Engineer: The target is a DUF427 domain-containing protein.

Target sequence: MQPLAANSARHPGALTITPFNGTVTVRFSDAIVASTERAKVLHEEGHDPVFYIPFEDIYFDLLEKTNTTRRSPSKGTASYWRVHAVGGSADDFMWAYETPDTPAKAIARHGAFDPDKARIDADPAEDKRHTPHIPE

Starting minibinder sequence: SPAARQIIGQLRFLRRQVARASSSRLRQLRREFPDLMRRAPSFDEEALEELRRFREKIEEALRRQQ

The predicted pose of the binder on its target:
Amino acid sequence: MQPLAANSARHPGALTITPFNGTVTVRFSDAIVASTERAKVLHEEGHDPVFYIPFEDIYFDLLEKTNTTRRSPSKGTASYWRVHAVGGSADDFMWAYETPDTPAKAIARHGAFDPDKARIDADPAEDKRHTPHIPE
Amino acid sequence: SPAARQIIGQLRFLRRQVARASSSRLRQLRREFPDLMRRAPSFDEEALEELRRFREKIEEALRRQQ
């Protein structure tokens, strides 16, 4: 997506990346593809927020990296993965910026999932469970 | 079977995360157990053993955090 105006204008693609406090689970069909309490949320003006999940919390055995790439003006070049599970497959299921541009550096080695193909469940963390006061 | 192999792999993947999981995460993982049990082939010994190991590791971790 290009900026709304010439190079001297606003940067409507400005982005922020913040930690998500809670658990994120990604499924394809019945299979769990990712499960993490260390997700990040990428906010970019004009776009829905996107969860990014660290690679260490992704079950890559179901994923196959493909030759598909797409360029983002603000984030760099995304690589894509296909998912294969019992009951089906889907192309372009996950993407990642393996060498992200500087504004997106915090999502290096994180994957994002297509919400039309993946079931993404986010459970925000409650405040720490009620902690009893020190008993007297 | 392909279904059993998939569930075994997923259980091993989830079990690796238990040692560092918060109590909130452990309870979330415990809530997944009935669904995982339903999907495992009921006569596949390896899948059943992996389900048992997963449940036991979660319960042990929750006891340590109480």
């Amino acid at each position: 997506m290009q900026p709304l105006a010439a190079n001297s204008a606003r940067h409507p693609g400005a982005l922020t990346i913040t930690p998500f406090n809670g658990t994120v689970t990604v499924r394809f069909s019945d299979a769990i593809v990712a499960s993490t309490e260390r997700a990040k949320v990428l906010h970019e003006e004009g776009h829905d927020p996107v969860f990014y999940i660290p690679f260490e919390d992704i079950y890559f055995d179901l994923l196959e990296k493909t030759n598909t790439t797409r360029r983002s003006p603000s984030k760099g070049t995304a690589s894509y993965w296909r998912v294969h599970a019992v009951g089906g497959s889907a192309d372009d299921f996950m993407w990642a910026y393996e060498t992200p541009d500087t504004p997106a550096k915090a999502i290096a080695r994180h994957g994002a999932f297509d919400p039309d193909k993946a079931r993404i469940d986010a459970d925000p963390a409650e405040d720490k469970r009620h902690t009893p006061h020190i008993p007297e | 079977s392909p279904a059993a192999r998939q569930i075994i792999g997923q259980l091993r993947f989830l079990r690796r995360q238990v040692a560092r999981a918060s109590s909130s995460r452990l309870r979330q993982l415990r809530r997944e157990f009935p669904d995982l049990m339903r999907r495992a082939p009921s006569f596949d010994e390896e899948a059943l053993e992996e389900l048992r190991r997963f449940r036991e590791k979660i319960e042990e971790a929750l006891r340590r955090q109480q």

Analyst: All structures and outcomes discussed here are computed predictions, not measurements.

Engineer: What does R39H, in the binder's second helix, do?

Analyst: It performs about the same in silico as the starting design, which remains the reference. Arginine forms a salt bridge with target D30 and a hydrogen bond to its backbone, while histidine holds no lasting contact. Arginine also lies near the positive target R27, so repulsion may offset what it contributes.

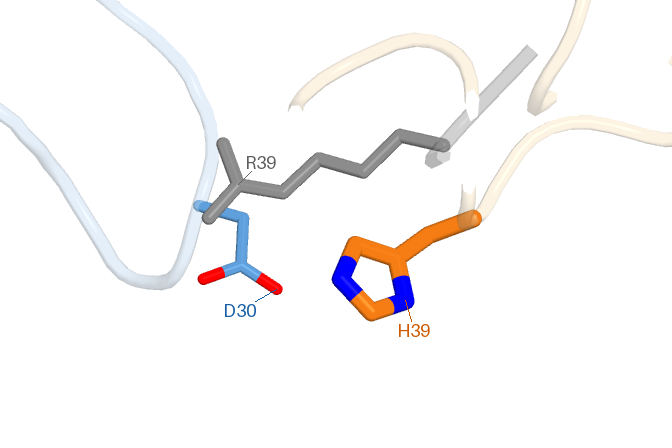
Binder substitution R39H near target D30, with the old side chain gray, the new one orange and the target residue blue. Dashes in these pictures mark polar contacts in a single prediction; the text goes by what most predictions agree on, which may be fewer bonds.

Engineer: And G9R, in the first helix?

Analyst: That design underperforms the reference by a wide margin. Glycine only grazes target Y59, and with arginine the binder cannot be placed reliably. There may be too little room here for a long side chain.

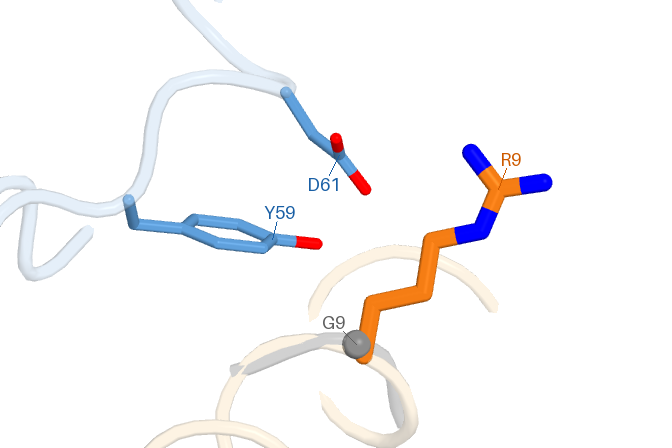
Binder substitution G9R with target Y59 and D61.

Engineer: How does Q6W fare, a turn earlier in that helix?

Analyst: It underperforms in silico. Glutamine rests against target V86 and hydrogen bonds to its backbone, whereas tryptophan lies against target D30 and A31. Binder L14 gains contact with target I32, but binder Q10 and R25 each lose an interaction, so the new packing apparently fails to cover the losses.

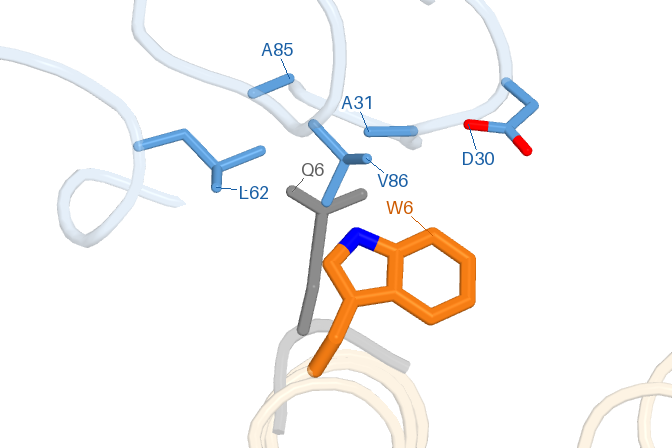
Binder substitution Q6W with target D30, A31, L62, A85 and V86.

Engineer: What about S22M, in the loop between those helices?

Analyst: This design underperforms the reference. Serine hydrogen bonds to target E37 through both backbone and side chain. Methionine keeps the backbone bond and leans on E37, but nonpolar contact is probably a poor replacement for a hydroxyl beside a carboxylate.

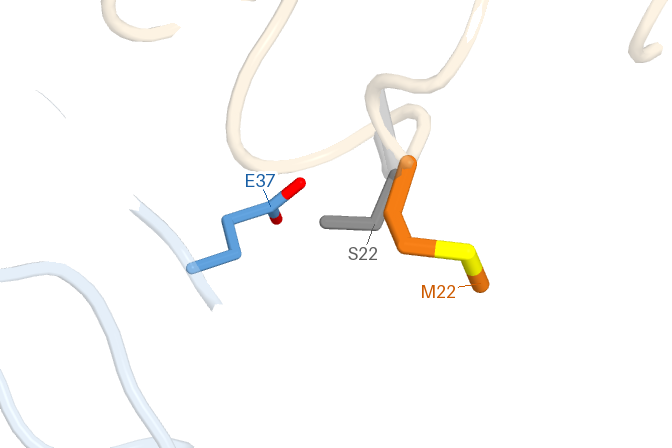
Binder substitution S22M with target E37.

Engineer: What happens with E32I, in the second helix?

Analyst: The predicted performance is essentially unchanged. The salt bridge to target R27 disappears, and isoleucine merely brushes target R27 and I32. Binder Q28 gains a hydrogen bond to target T25 while binder R39 loses one to target D30. The bridge seems dispensable, or its loss is compensated.

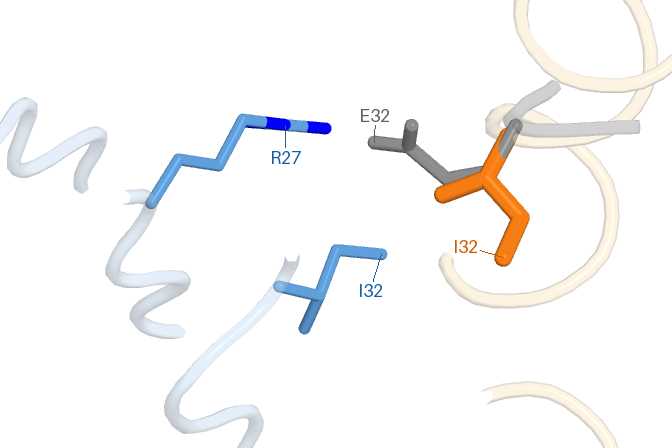
Binder substitution E32I with target R27 and I32.

Engineer: And F13Y, in the first helix?

Analyst: It underperforms in silico. Phenylalanine nestles against target D57, I58 and Y59. Tyrosine adds hydrogen bonds to the backbone of target S35 and D57 but gives up I58. Those bonds may not repay the lost packing and the cost of taking a hydroxyl out of water.

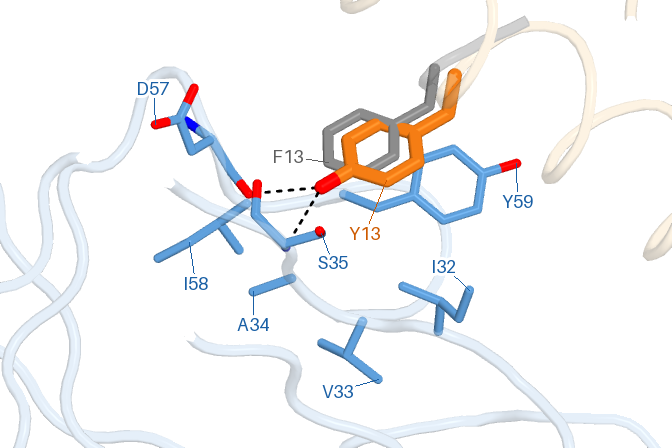
Binder substitution F13Y with target residues including S35, D57, I58 and Y59.

Engineer: How does the loop substitution A21F compare?

Analyst: It underperforms the reference. Like alanine, phenylalanine hardly reaches target E37, so the ring adds little. Meanwhile binder R25 and R39 lose their hydrogen bonds to the target backbone, and binder Q28 leaves target T23, suggesting that the bulk disturbs how the second helix sits.

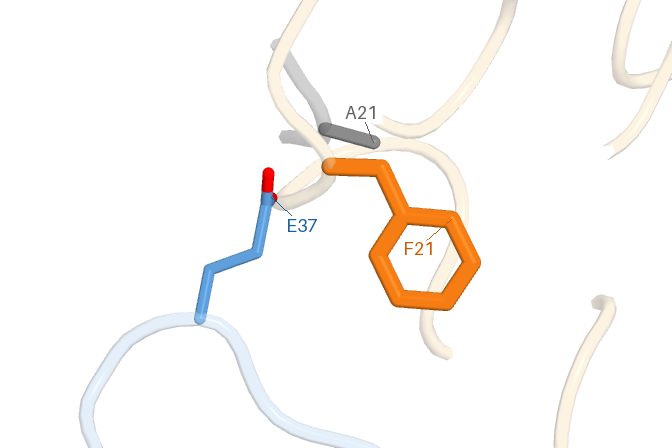
Binder substitution A21F with target E37.

Engineer: What does R39Y give?

Analyst: A result level with the reference. Tyrosine, like histidine, finds no stable partner in place of target D30. Elsewhere, binder Q28 gains a hydrogen bond to target D123 and binder R25 loses one to the backbone of target S35. The arginine again appears replaceable.

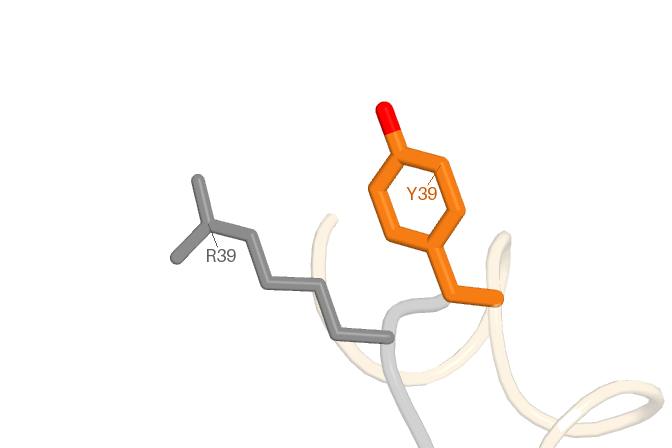
Binder substitution R39Y, with the old binder overlaid on the new pose and no target residue near enough to draw.

Engineer: And F13H?

Analyst: That design severely underperforms in silico. With phenylalanine's fit against target D57, I58 and Y59 removed, no dependable binding arrangement emerges. There are no new contacts to interpret, but a smaller, more polar ring plausibly fills this site poorly.

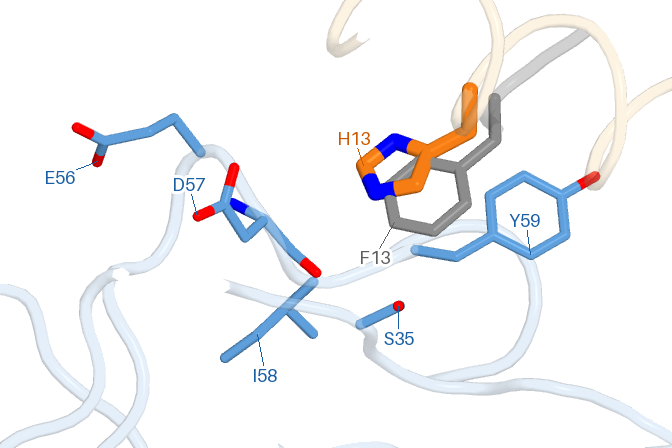
Binder substitution F13H with target S35, E56, D57, I58 and Y59.

Engineer: What about L29K, in the second helix?

Analyst: It roughly matches the reference, which is still the starting design. Both leucine and lysine only skim target S35, which may explain why a charge is tolerated. Binder Q17 gains a hydrogen bond to target D57, while binder Q28 and R39 shed contacts.

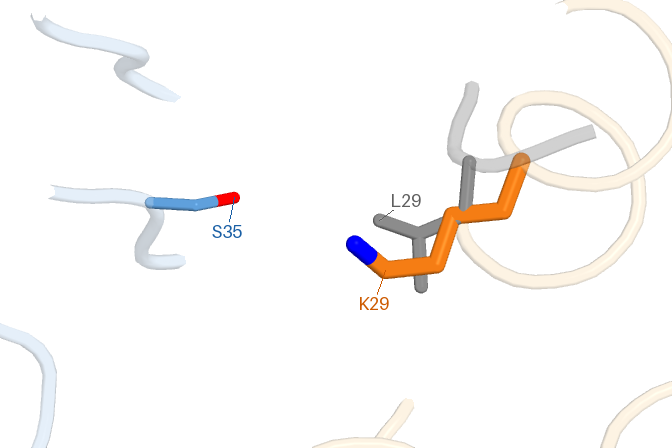
Binder substitution L29K with target S35.

Engineer: How does Q10E fare, in the first helix?

Analyst: It outperforms the reference by a large margin in silico and becomes the new reference. Glutamate keeps glutamine's packing against target A31 and Y59, and adds both contact with target I32 and a hydrogen bond to its backbone. A carboxylate is a strong acceptor for a backbone NH, so it probably anchors the helix to this target strand.

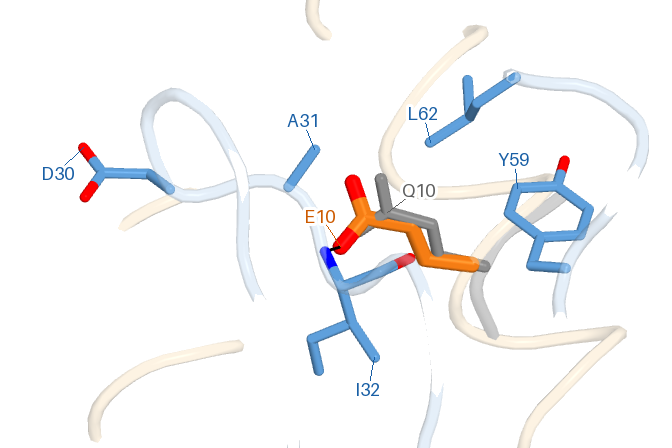
Binder substitution Q10E with target D30, A31, I32, Y59 and L62.

Engineer: With E10 in place, what does Q28H do in the second helix?

Analyst: This design outperforms the reference, so Q10E+Q28H is carried forward. Histidine retains the contact with target T23, and also rests on target D123 and hydrogen bonds to it. A rigid ring that can donate a hydrogen bond seems well suited to this acidic strand position.

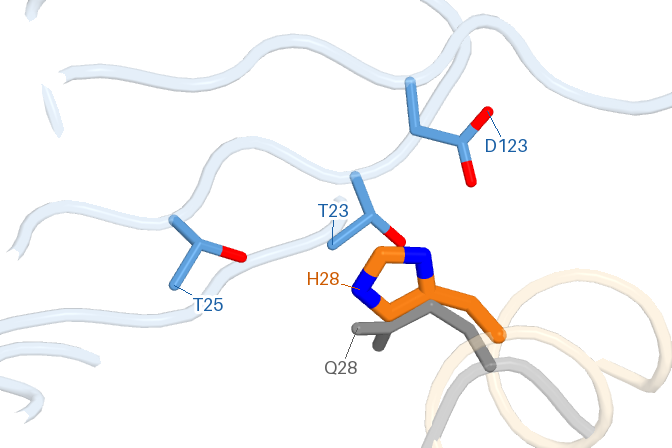
Binder substitution Q28H with target T23, T25 and D123.

Engineer: And F13Y on this new reference?

Analyst: It underperforms here too. Tyrosine again bonds to the backbone of target S35 and D57, and now also meets target A34, but it still loses I58. On both backgrounds, extra hydrogen bonds appear to be worth less than phenylalanine's nonpolar fit.

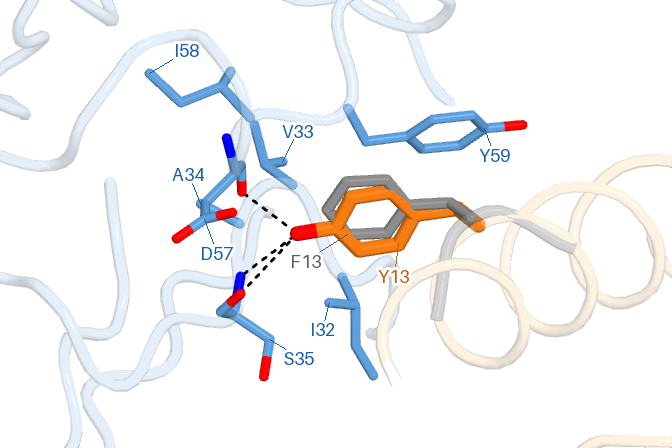
Binder substitution F13Y with target residues including A34, S35, D57, I58 and Y59.

Engineer: What comes of S22Y?

Analyst: The design heavily underperforms in silico. Both hydrogen bonds to target E37 vanish, leaving only a glancing contact, although binder L14 picks up target I32. Methionine keeps the backbone bond and costs less on the earlier reference, which suggests that each bond matters.

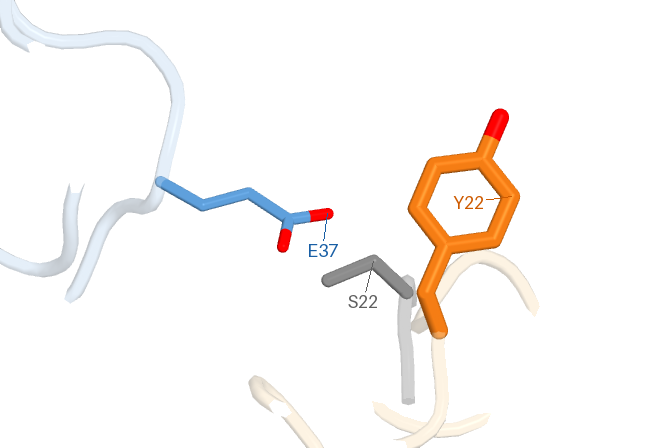
Binder substitution S22Y with target E37.

Engineer: How does G9R do alongside Q10E+Q28H?

Analyst: Once more it underperforms by a wide margin. Glycine's faint contact with target Y59 gives way to a complex that cannot be modelled with confidence. The gains at binder positions 10 and 28 do not rescue it.

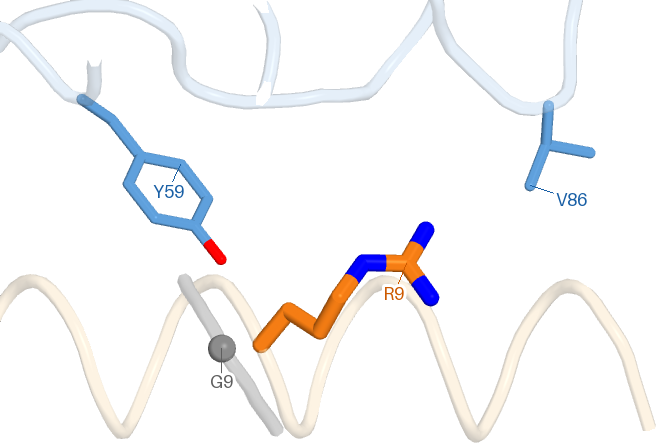
Binder substitution G9R with target Y59 and V86.

Engineer: And G9F?

Analyst: It greatly underperforms the reference. The ring scarcely engages target Y59, just as glycine does, while binder Q6 loses its packing against target A85 and binder E10 against Y59. Together with arginine, this suggests that bulk here keeps the first helix from settling close to the target.

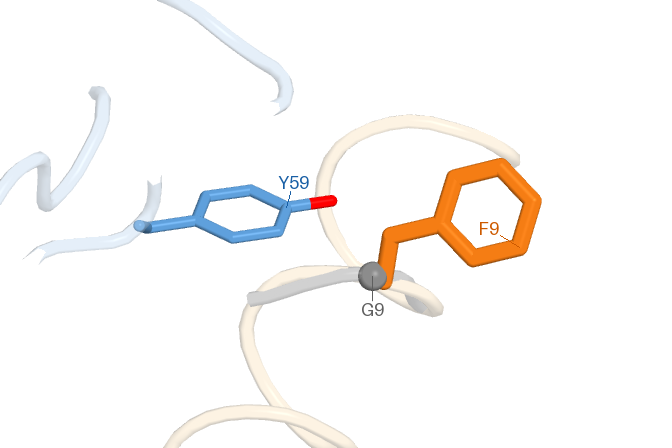
Binder substitution G9F with target Y59.

Engineer: What does R25H do, in the second helix?

Analyst: It comes out about even in silico, so R25 stays. Histidine keeps a hydrogen bond to target S35 and packing against T36 and E37, but loses the bond to the S35 backbone. Binder L14 and R20 gain contacts with target I32 and E56, respectively, while binder E10 and H28 lose some packing. These shifts may cancel.

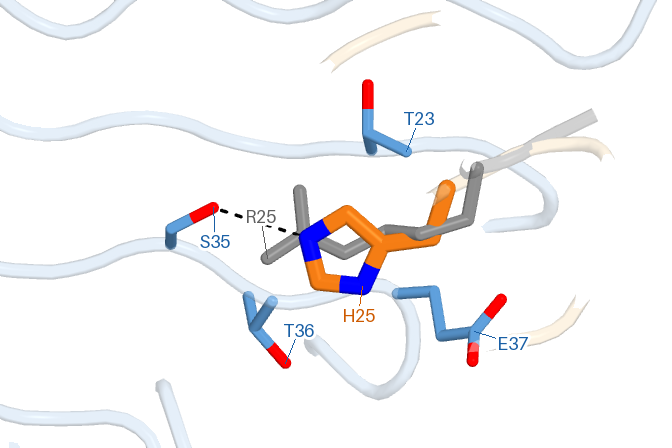
Binder substitution R25H with target T23, S35, T36 and E37.

Engineer: What about S22N?

Analyst: That design underperforms sharply. Although polar, asparagine keeps neither hydrogen bond to target E37. Binder H28 also loses its hold on target D123, and a new contact between binder L14 and target I32 does not compensate. The loop seems to need serine's size and geometry as well as its polarity.

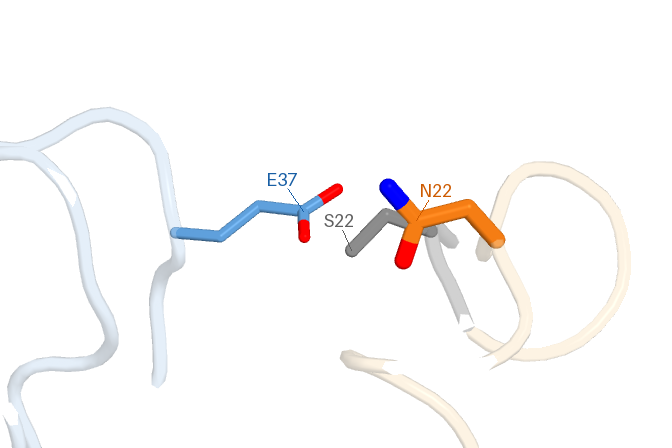
Binder substitution S22N with target E37.

Engineer: And F13W?

Analyst: It underperforms by a large margin in silico. Tryptophan keeps target D57, I58 and Y59 and adds A34 and S35, and binder G9 and H28 gain hydrogen bonds. However, binder E10 loses its packing against target I32, and binder Q17 its bond to the backbone of target S35. The larger ring may displace its neighbours, though the contacts alone do not explain so steep a drop.

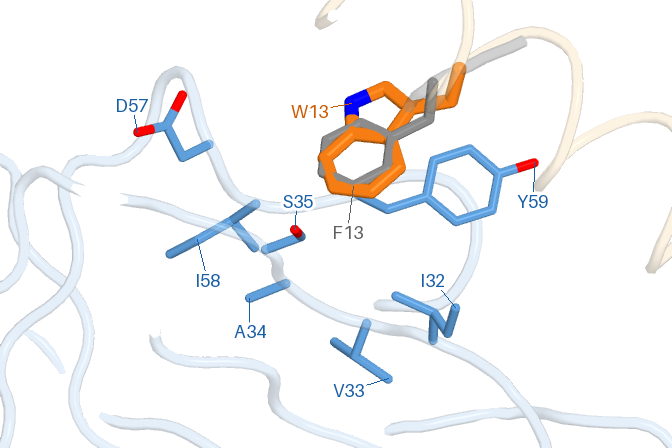
Binder substitution F13W with target residues including I32, A34, S35, D57, I58 and Y59.

Engineer: Which design is best overall?

Analyst: Q10E+Q28H, which far outperforms the starting design in silico and has a confidently predicted interface.

Its sequence: SPAARQIIGELRFLRRQVARASSSRLRHLRREFPDLMRRAPSFDEEALEELRRFREKIEEALRRQQ

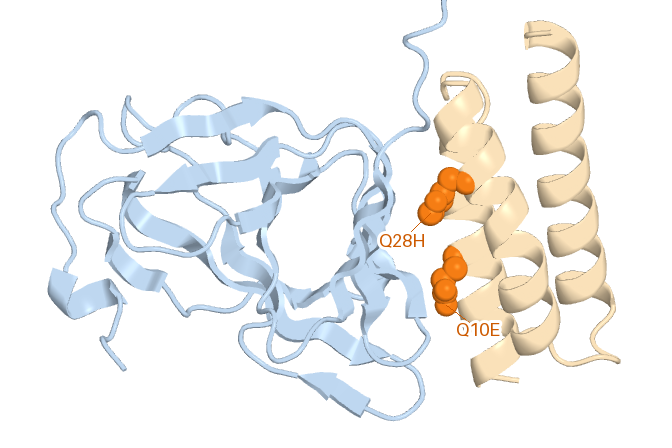
The whole final complex, with the target pale blue, the binder pale orange and the substituted binder side chains E10 and H28 as orange spheres.

Engineer: So what does this target want from a binder?

Analyst: In the binder's first helix, the predictions favor glutamate at 10 to bond with the backbone of target I32, phenylalanine at 13 against target D57, I58 and Y59, and glycine at 9. Binder Q6 and Q17 add hydrogen bonds to the target backbone at V86 and S35. In the loop, they favor serine at 22, bonded to target E37 through backbone and hydroxyl.

In the second helix, they favor histidine at 28 against target T23 and D123, and binder R31 also forms a salt bridge with that aspartate in the final model. Arginine or histidine serves at 25, beside target S35, T36 and E37. Binder positions 29, 32 and 39 tolerate the substitutions tried, even where a salt bridge is lost.

The predictions argue against bulk at binder positions 9 and 21, tryptophan at 6, other aromatic rings at 13, and replacements at 22 that give up a bond to target E37. Added contacts alone are a poor guide, since the favored substitutions add a hydrogen bond while keeping the packing already in place.